# Charge and shape at an antibody interface with a DUF721 protein

A binder for this site on a bacterial DUF721 domain-containing protein had to meet opposite charges and exposed hydrocarbon with a single surface. A helical stretch presented glutamates and a lysine among leucines and methionines, while nearby loops offered arginines and bare glycine backbone.

Target sequence: MPFFTVKKVMAQVLKEYNLADDVETCRIFSKWKEIVGERIAEHTNPVRVRERILYVEVDDPLWLAQMKYMKEEILLKIEGMVKGGVIRDIRFFLHHA

The starting antibody Fv: VH: QVQLTESGPGLVAPSQSLSITCTVSGFSLTSYAVHWVRQPPGKGLEWLVVISSTGFTLYNSALKSRLSISKDNSKSQVFLKMNSLQTDDTAMYYCARGRTMDYWGQGTTLTVSS VL: DIELTQSPATLSVTPGDSVSLSCRASQSIDDWLHWYQQKSHESPRLLIKYASTLESGIPSRFSGSGSGTDFTLSINSVETEDFGMYFCQQQYNPPYTFGGGTKLEIK

Predicted structure:
Amino acid sequence: MPFFTVKKVMAQVLKEYNLADDVETCRIFSKWKEIVGERIAEHTNPVRVRERILYVEVDDPLWLAQMKYMKEEILLKIEGMVKGGVIRDIRFFLHHA
Amino acid sequence: QVQLTESGPGLVAPSQSLSITCTVSGFSLTSYAVHWVRQPPGKGLEWLVVISSTGFTLYNSALKSRLSISKDNSKSQVFLKMNSLQTDDTAMYYCARGRTMDYWGQGTTLTVSS
Amino acid sequence: DIELTQSPATLSVTPGDSVSLSCRASQSIDDWLHWYQQKSHESPRLLIKYASTLESGIPSRFSGSGSGTDFTLSINSVETEDFGMYFCQQQYNPPYTFGGGTKLEIK
């Protein structure tokens, strides 16, 4: 009785629906707290990647103003902890309720 | 004004260790990363390592087993150590600021020779 | 590792000439390429960042173009102070490698 190889089927489904391009984005999102640290993670949420720009919403205008000083740090950590070439820039914006 | 200044031993025997210091002024090590880059005599530039504003590090994988970087933010100093020196480690060693390496020190020469 | 190949290795020109220096990457690096000048016995100096953005304080006769794998540094009307070495660097993926350099020298 042949056994169904779940790993091969999942890889083919991801390619067929063009989902494989999002794997590195998912790794950035899942590691966000590790990348930015707990305090920053409490005030920020990565929401999407578009054209290699990471969009991050921020819940507080004071944190928003400070995040520009963290951009280079975050890019370096993504390159080291996830992969280079995935994110070229980060855009921070204020969350609207 | 932004300034970086490297200092080191100058001459070192093979198999010993290098320790060089980058002293910075005009900016805070808590706001900018610092890179180390070397240049053998008459040759091109080789990127070695970066230490980020929060202390995160990335090493050139070819040299990672021999390199160590650290910093003291309060003294505005970045420290580079390299073990098991060989004659082909002879080079000018530079530190440079930030992602675009917009400011460089004057460099310090290391000669590895008996 | 991403290799950067600079050509020509040496470029001999007369002041007033216009020149172009090539940097080719072994894979696409988008626009994550920087250009540096190094004069004899000096440290490198940033000229162009992100392929085409002129660094503050650099003369407008310098310009950069390209994306992906092929990049060009152009100097319109070379001046005597421009002679020296020119290096490209990628910061797309570690290790952040440099090209081998192009020597710009007086003819």

Residues are numbered sequentially along each chain, and those not labelled heavy-chain or light-chain belong to the target. All structures and outcomes came from computational prediction, and none was measured. At each step, a script swapped residues in the best design so far, called the reference.

## 1. Light-chain position 31

Light-chain Asp31, in CDR-L1, formed a salt bridge with Arg88 and was swapped for Trp. With this swap, the complex was predicted to be far less stable, and the reference stood.

The variant could not be placed reliably on the target. A bulky, neutral indole was probably a poor substitute for a carboxylate facing arginine.

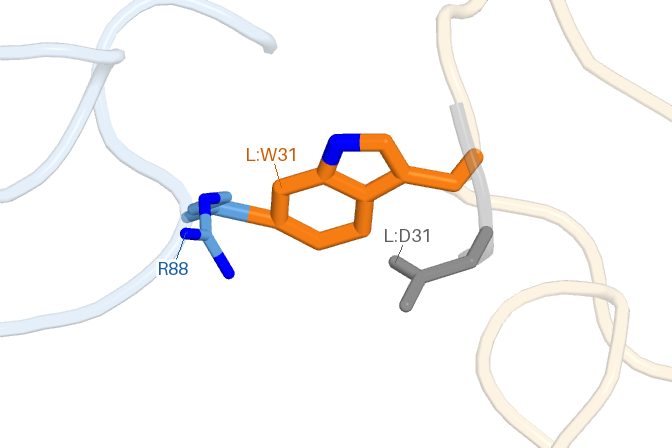
Light-chain Asp31 to Trp near Arg88, with the old side chain gray, the new one orange and target residues blue. Dashes in these pictures mark polar contacts in a single prediction; the text goes by what most predictions agree on, which may be fewer bonds.

## 2. Heavy-chain position 58

Heavy-chain Leu58, in CDR-H2, rested against Leu76 and Gly80 on the helix. The swap evaluated was Leu58 to Ile, which gave a tighter predicted binder and a new reference.

Isoleucine touched the same residues, while heavy-chain Phe56 lost contact with Leu76. The contacts did not explain the gain, though branching nearer the backbone may have improved the fit.

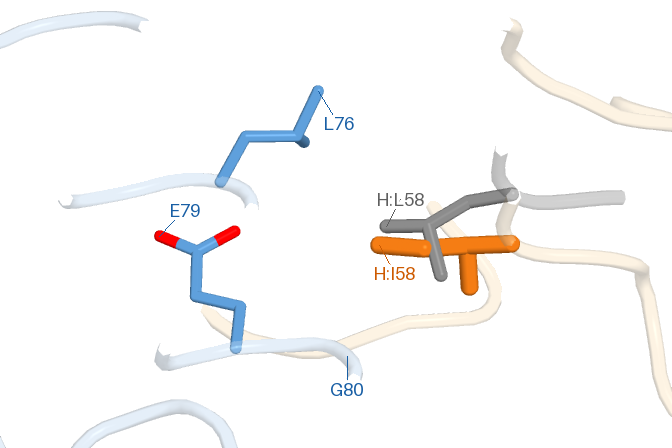
Heavy-chain Leu58 to Ile, with Leu76, Glu79 and Gly80.

## 3. Heavy-chain position 99

Heavy-chain Arg99, in CDR-H3, lay against Glu72 and formed a salt bridge with Glu79. The model suggested that swapping it for His left affinity far lower, so the reference was kept.

No dependable binding geometry emerged. Histidine is shorter and mostly uncharged at neutral pH, which likely left it ill suited to these glutamates.

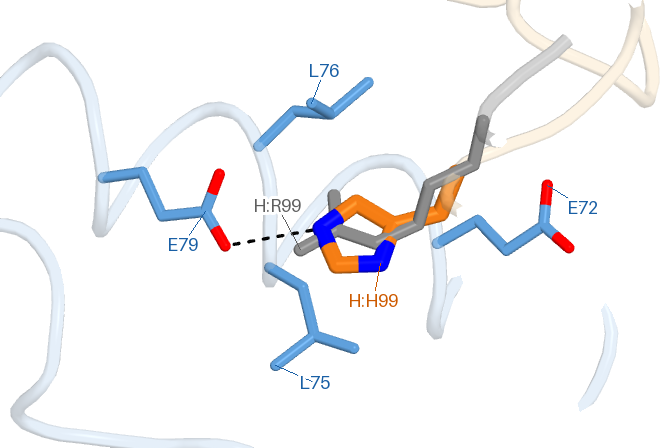
Heavy-chain Arg99 to His, with Glu72, Leu75, Leu76 and Glu79.

## 4. Heavy-chain 53 with light-chain 94 and 96

This step combined heavy-chain Ser53 to Arg with light-chain Pro94 to Glu and Tyr96 to Ile, both in CDR-L3. The serine had hydrogen-bonded to Glu73, the proline had grazed Glu79, and the tyrosine had hydrogen-bonded to Glu79. Once the swaps were introduced, predicted binding became much weaker, and none was retained.

The arrangement of the complex was uncertain. A new carboxylate near Glu79 could have been repelled, but no swap could be singled out.

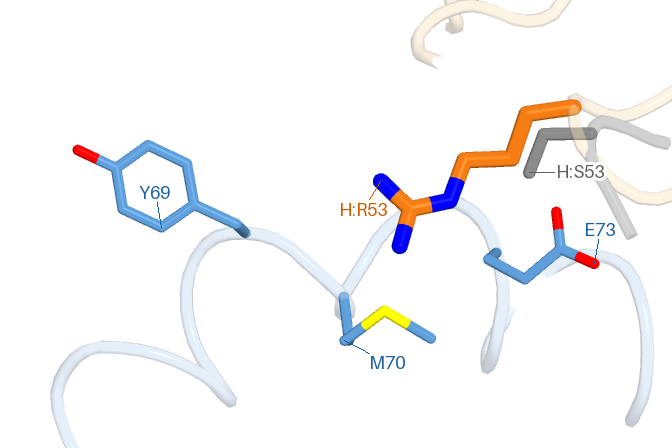
Heavy-chain Ser53 to Arg, with Tyr69, Met70 and Glu73.

## 5. Light-chain positions 91 and 92

The swaps were light-chain Gln91 to His and Tyr92 to Trp. The glutamine had brushed Glu79, while the tyrosine had hydrogen-bonded to Arg52 and lain against Gly85, bonding to its backbone. For this pair, predicted binding was higher, and both entered the reference.

The histidine likewise only brushed Glu79. The tryptophan gave up the hydroxyl's bonds but kept a backbone-to-backbone bond with Gly85 and covered both Gly85 and Arg52. A broad ring plausibly suited flat glycine and guanidinium surfaces, although its contribution was not isolated.

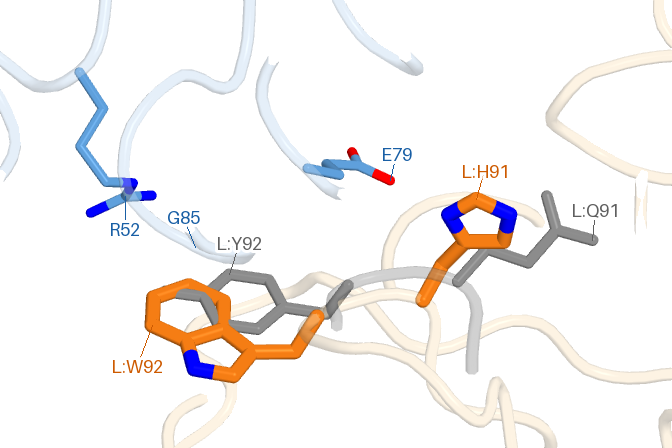
Light-chain Tyr92 to Trp and Gln91 to His, with Arg52, Glu79 and Gly85.

## 6. Heavy-chain 52 and 56 with light-chain 30

Heavy-chain Ser52, hydrogen-bonded to Glu73, became Tyr. Heavy-chain Phe56, covering Lys77, Gly80 and Met81, became Leu, and light-chain Asp30, salt-bridged to Arg52, became Asn. With these swaps, the modelled complex was far less stable, and the reference remained.

The model found no convincing placement. Crowding near Glu73, a smaller hydrophobic surface and the lost charge were all possible causes.

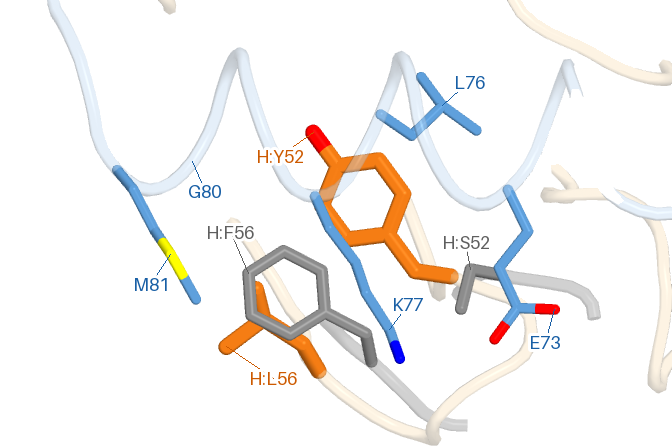
Heavy-chain Phe56 to Leu and Ser52 to Tyr, with Glu73, Leu76, Lys77, Gly80 and Met81.

## 7. Light-chain position 32

Light-chain Trp32 leaned against Ile87 and Arg88. Under evaluation was Trp32 to Ser, and the resulting design, predicted to bind more tightly, became the reference.

The serine made no consistent target contact. Elsewhere, heavy-chain Thr54 gained a hydrogen bond to Lys77, and light-chain Tyr96 met Leu76. Removing the large ring may have let the antibody settle better against the helix.

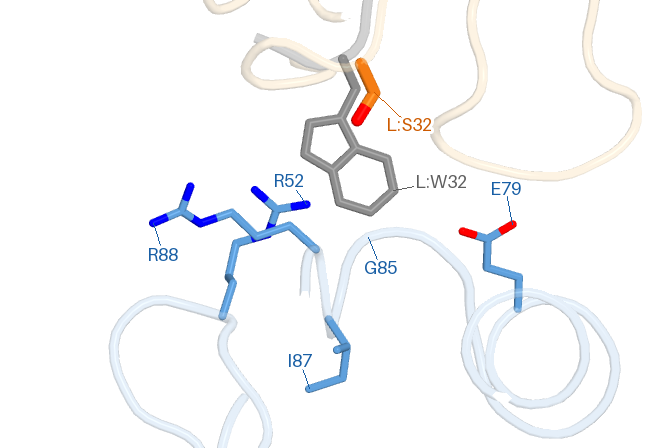
Light-chain Trp32 to Ser, with Arg52, Glu79, Gly85, Ile87 and Arg88.

## 8. Heavy-chain position 99

Heavy-chain Arg99, now touching Glu72 and Leu75 as well as pairing with Glu79, was swapped for Lys. The model indicated lower affinity, and arginine stayed.

Lysine preserved the salt bridge but lost the packing, and the contacts gained in step 7 disappeared. Charge alone seemed insufficient, since neither lysine nor histidine could replace arginine with its combination of charge, reach and flat guanidinium group.

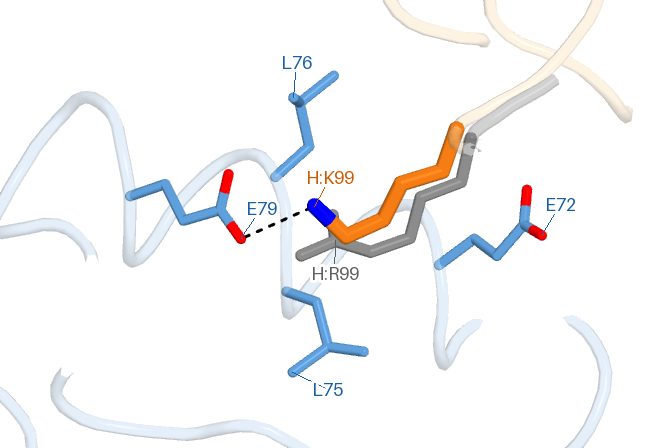
Heavy-chain Arg99 to Lys, with Glu72, Leu75, Leu76 and Glu79.

## 9. Heavy-chain 32 and 54 with light-chain 93

The swaps were heavy-chain Tyr32 to Arg, in CDR-H1, heavy-chain Thr54 to Gln and light-chain Asn93 to Glu. The tyrosine had no lasting target contact, the threonine hydrogen-bonded to Glu73 and Lys77, and the asparagine bonded to the Gly84 backbone. Once these were made, the design became a tighter predicted binder and replaced the reference.

The arginine formed a salt bridge with Glu72, to which neighbouring heavy-chain Ala33 added a backbone hydrogen bond. The glutamine bonded to Lys77 and, through its backbone, to Glu73. The glutamate touched Gly84 without bonding. Heavy-chain Phe56 regained Leu76 as light-chain Tyr96 lost it, and light-chain Asp31 paired with Arg88 again. Engaging Glu72 was a plausible source of the gain, but credit belonged to the set.

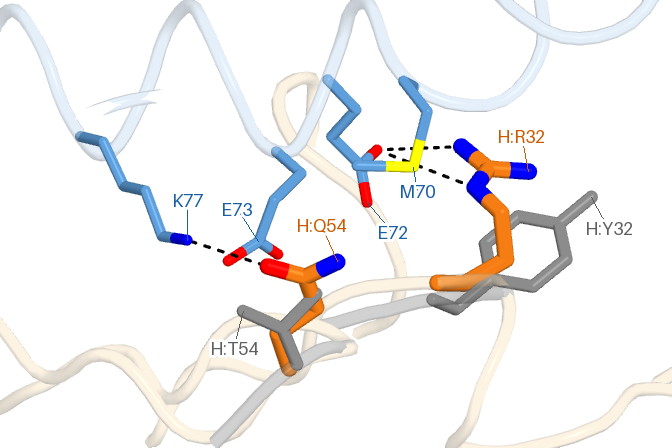
Heavy-chain Thr54 to Gln and Tyr32 to Arg, with Met70, Glu72, Glu73 and Lys77.

## 10. Position 32 of both chains

Heavy-chain Arg32, paired with Glu72, became Leu. Light-chain Ser32, by now hydrogen-bonded to Arg52, became Thr. For these swaps, computed binding was lower, and the reference held.

Each new residue only skimmed its target partner. Leucine could not supply a salt bridge, and threonine's methyl may have displaced the hydroxyl, so either loss could have mattered.

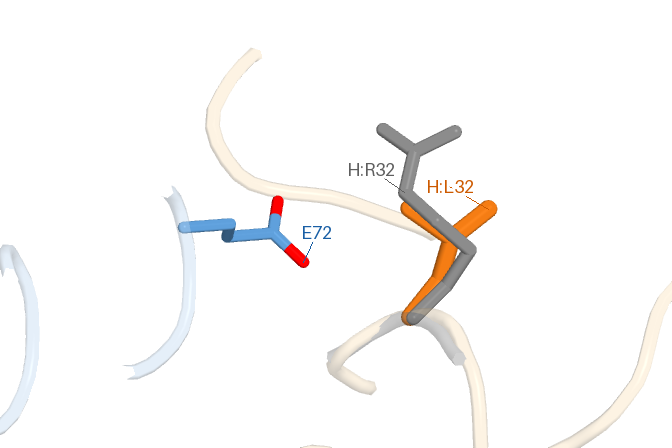
Heavy-chain Arg32 to Leu beside Glu72.

## 11. Heavy-chain positions 52, 53 and 58

This step combined heavy-chain Ser52 to Val, Ser53 to Leu and Ile58 to Arg. Both serines had hydrogen-bonded to Glu73, and the isoleucine had rested on Gly80. Given these swaps, the complex was expected to be far less stable, and they were discarded.

No trustworthy bound structure resulted. Surrounding Glu73 with hydrocarbon in place of hydroxyls was probably costly, though the long, charged arginine may also have fitted poorly.

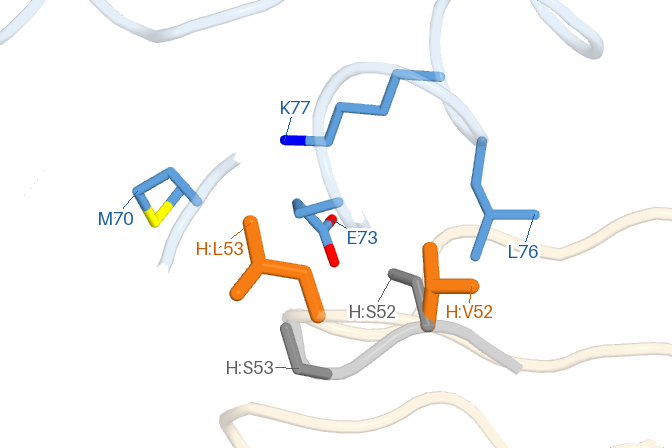
Heavy-chain Ser53 to Leu and Ser52 to Val, laid onto the earlier design's pose, with Met70, Glu73, Leu76 and Lys77.

## 12. Heavy-chain positions 32 and 99

Heavy-chain Arg32 paired with Glu72, while heavy-chain Arg99 touched Glu72 and Leu75 and paired with Glu79. The swaps evaluated, Arg32 to Tyr and Arg99 to Lys, gave a much looser predicted binder. Both arginines were kept.

The tyrosine scarcely reached Glu72, and the lysine held both glutamates but lost Leu75. Heavy-chain Gln54 met Met70, while heavy-chain Phe56 left Leu76. The drop exceeded that for lysine alone in an earlier reference, suggesting that the Glu72 salt bridge also contributed.

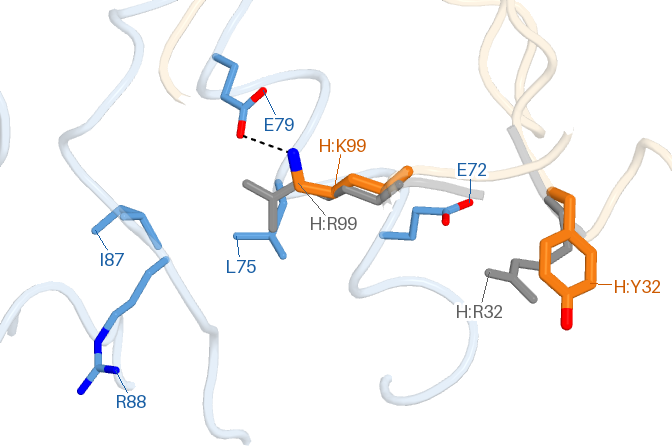
Heavy-chain Arg99 to Lys and Arg32 to Tyr, with Glu72, Leu75, Glu79, Ile87 and Arg88.

## 13. Heavy-chain 56 and 58 with light-chain 50

Heavy-chain Phe56, spanning Leu76, Lys77, Gly80 and Met81, became Tyr. Heavy-chain Ile58, on Gly80, became Val, and light-chain Tyr50, grazing Arg88 from CDR-L2, became Asn. The model suggested reduced affinity, leaving the reference in place.

The new tyrosine bonded to the Gly80 backbone but lost Leu76. The valine left Gly80 and only brushed Leu76, the asparagine made no persistent contact, and light-chain Asp31 lost its bridge to Arg88. The added hydrogen bond apparently did not offset these losses.

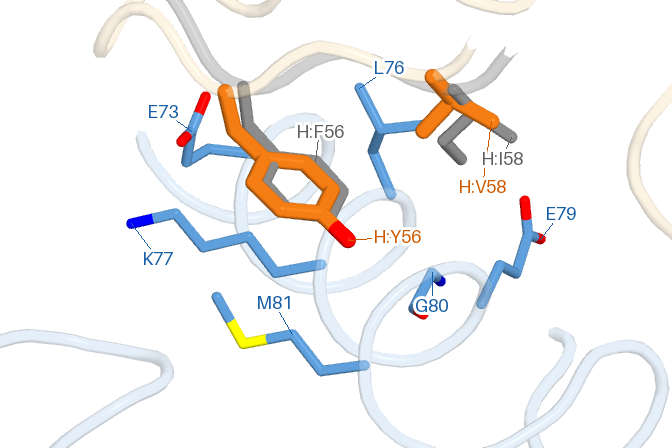
Heavy-chain Phe56 to Tyr and Ile58 to Val, with Glu73, Leu76, Lys77, Glu79, Gly80 and Met81.

## 14. Heavy-chain position 58

Heavy-chain Ile58, resting on Gly80, was swapped for Tyr. Once this was introduced, predicted binding became far weaker, and isoleucine was retained.

Tyrosine still touched Gly80, while heavy-chain Gln54 lost its bond to Lys77. The contacts hardly accounted for so large a drop, but the ring may have been too bulky to sit this close to the helix.

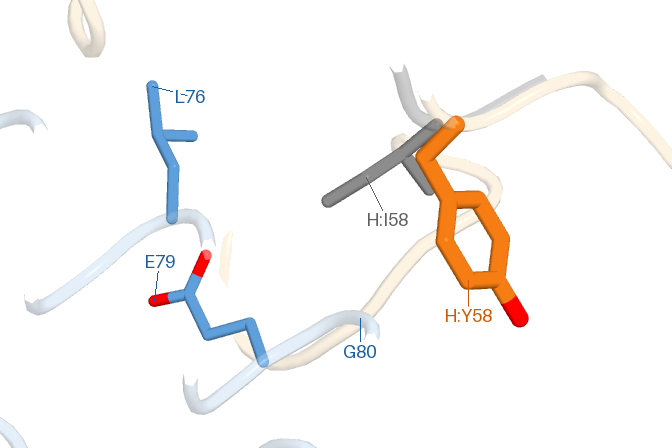
Heavy-chain Ile58 to Tyr, with Leu76, Glu79 and Gly80.

## 15. Light-chain positions 52, 53 and 96

The swaps were light-chain Ser52 to Asp, Thr53 to Glu and Tyr96 to Leu. The first two sites, in CDR-L2, had no regular target contact, while the tyrosine hydrogen-bonded to Glu79. For this combination, predicted binding was higher, and it became the reference.

The glutamate formed a salt bridge with Arg88, whereas the aspartate and leucine stayed out of steady contact. Light-chain Asp31 also packed against Arg88, light-chain Tyr50 bonded to its backbone, and heavy-chain Ile58 reached Glu79. Fuller engagement of Arg88 may have outweighed the lost tyrosine bond, though the swaps were not tested separately.

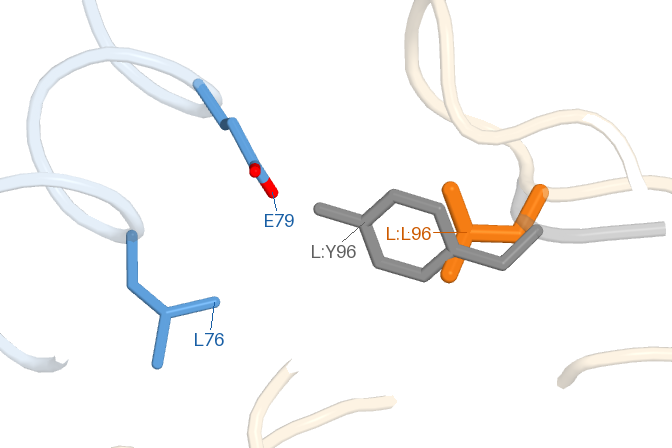
Light-chain Tyr96 to Leu, with Leu76 and Glu79.

## 16. Heavy-chain position 53

Heavy-chain Ser53, bonded to Glu73 through both side chain and backbone, was swapped for Arg. With this swap, the complex was predicted to be about as stable as before, and the reference was unchanged.

Arginine kept the backbone bond, lay against Glu73 and bonded to the Tyr69 backbone, while light-chain Tyr50 lost its bond to Arg88. Gains and losses apparently balanced. This tolerance hinted that the light-chain swaps caused the drop in step 4, although the reference then was different.

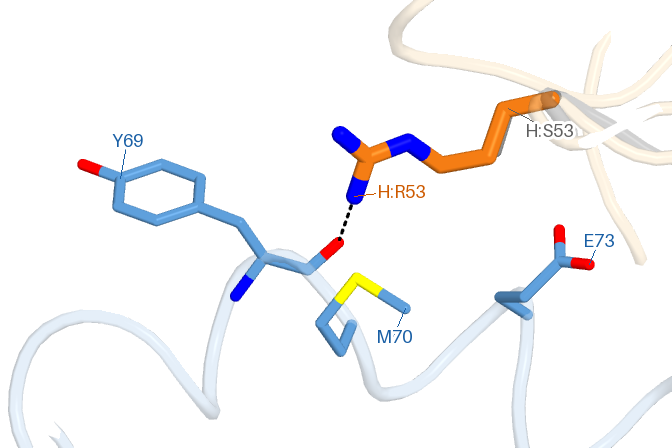
Heavy-chain Ser53 to Arg, with Tyr69, Met70 and Glu73.

## The resulting antibody

The best design came from step 15 and carried the swaps of steps 2, 5, 7, 9 and 15. It was predicted to bind far better than the starting antibody, with a confidently modelled interface.

Its sequence: VH: QVQLTESGPGLVAPSQSLSITCTVSGFSLTSRAVHWVRQPPGKGLEWLVVISSQGFTIYNSALKSRLSISKDNSKSQVFLKMNSLQTDDTAMYYCARGRTMDYWGQGTTLTVSS VL: DIELTQSPATLSVTPGDSVSLSCRASQSIDDSLHWYQQKSHESPRLLIKYADELESGIPSRFSGSGSGTDFTLSINSVETEDFGMYFCQQHWEPPLTFGGGTKLEIK

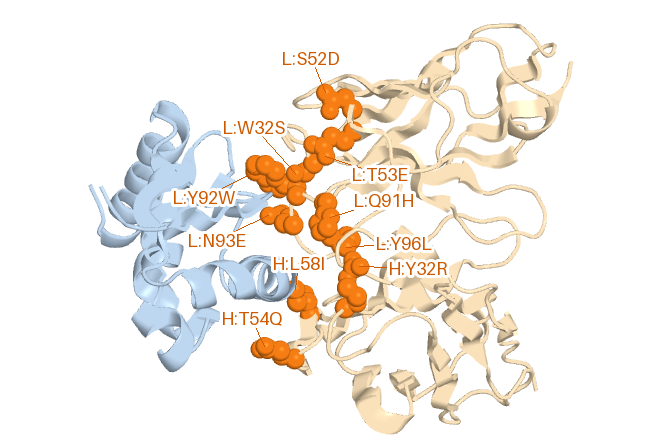
The whole final complex, with the target pale blue, the binder pale orange and side chains that differ from the start as orange spheres.

## What the predictions favored

Along the helix, the predictions favored arginines at heavy-chain 32 and 99 to meet Glu72 and Glu79. Glu73 was held by heavy-chain Ser52, Ser53 and Gln54, with Arg tolerated at 53. The surface around Leu76 and Gly80 suited heavy-chain Val50, Phe56 and the compact, branched Ile58.

At the target's loops, the favored design set light-chain Asp30, Asp31 and Glu53 against Arg52 and Arg88. It placed a small serine at light-chain 32 and a broad ring at light-chain 92, over Arg52, Gly84 and Gly85.

The clearest things to avoid, each tested alone, were His or Lys at heavy-chain 99, Tyr at heavy-chain 58, and Trp at light-chain 31 or 32. Combined swaps also argued, less decisively, against neutralizing heavy-chain 32 or replacing the serines near Glu73 with hydrophobic residues. Overall, the predictions favored opposite charges facing the target's glutamates and arginines, with bulk only where there was room for it.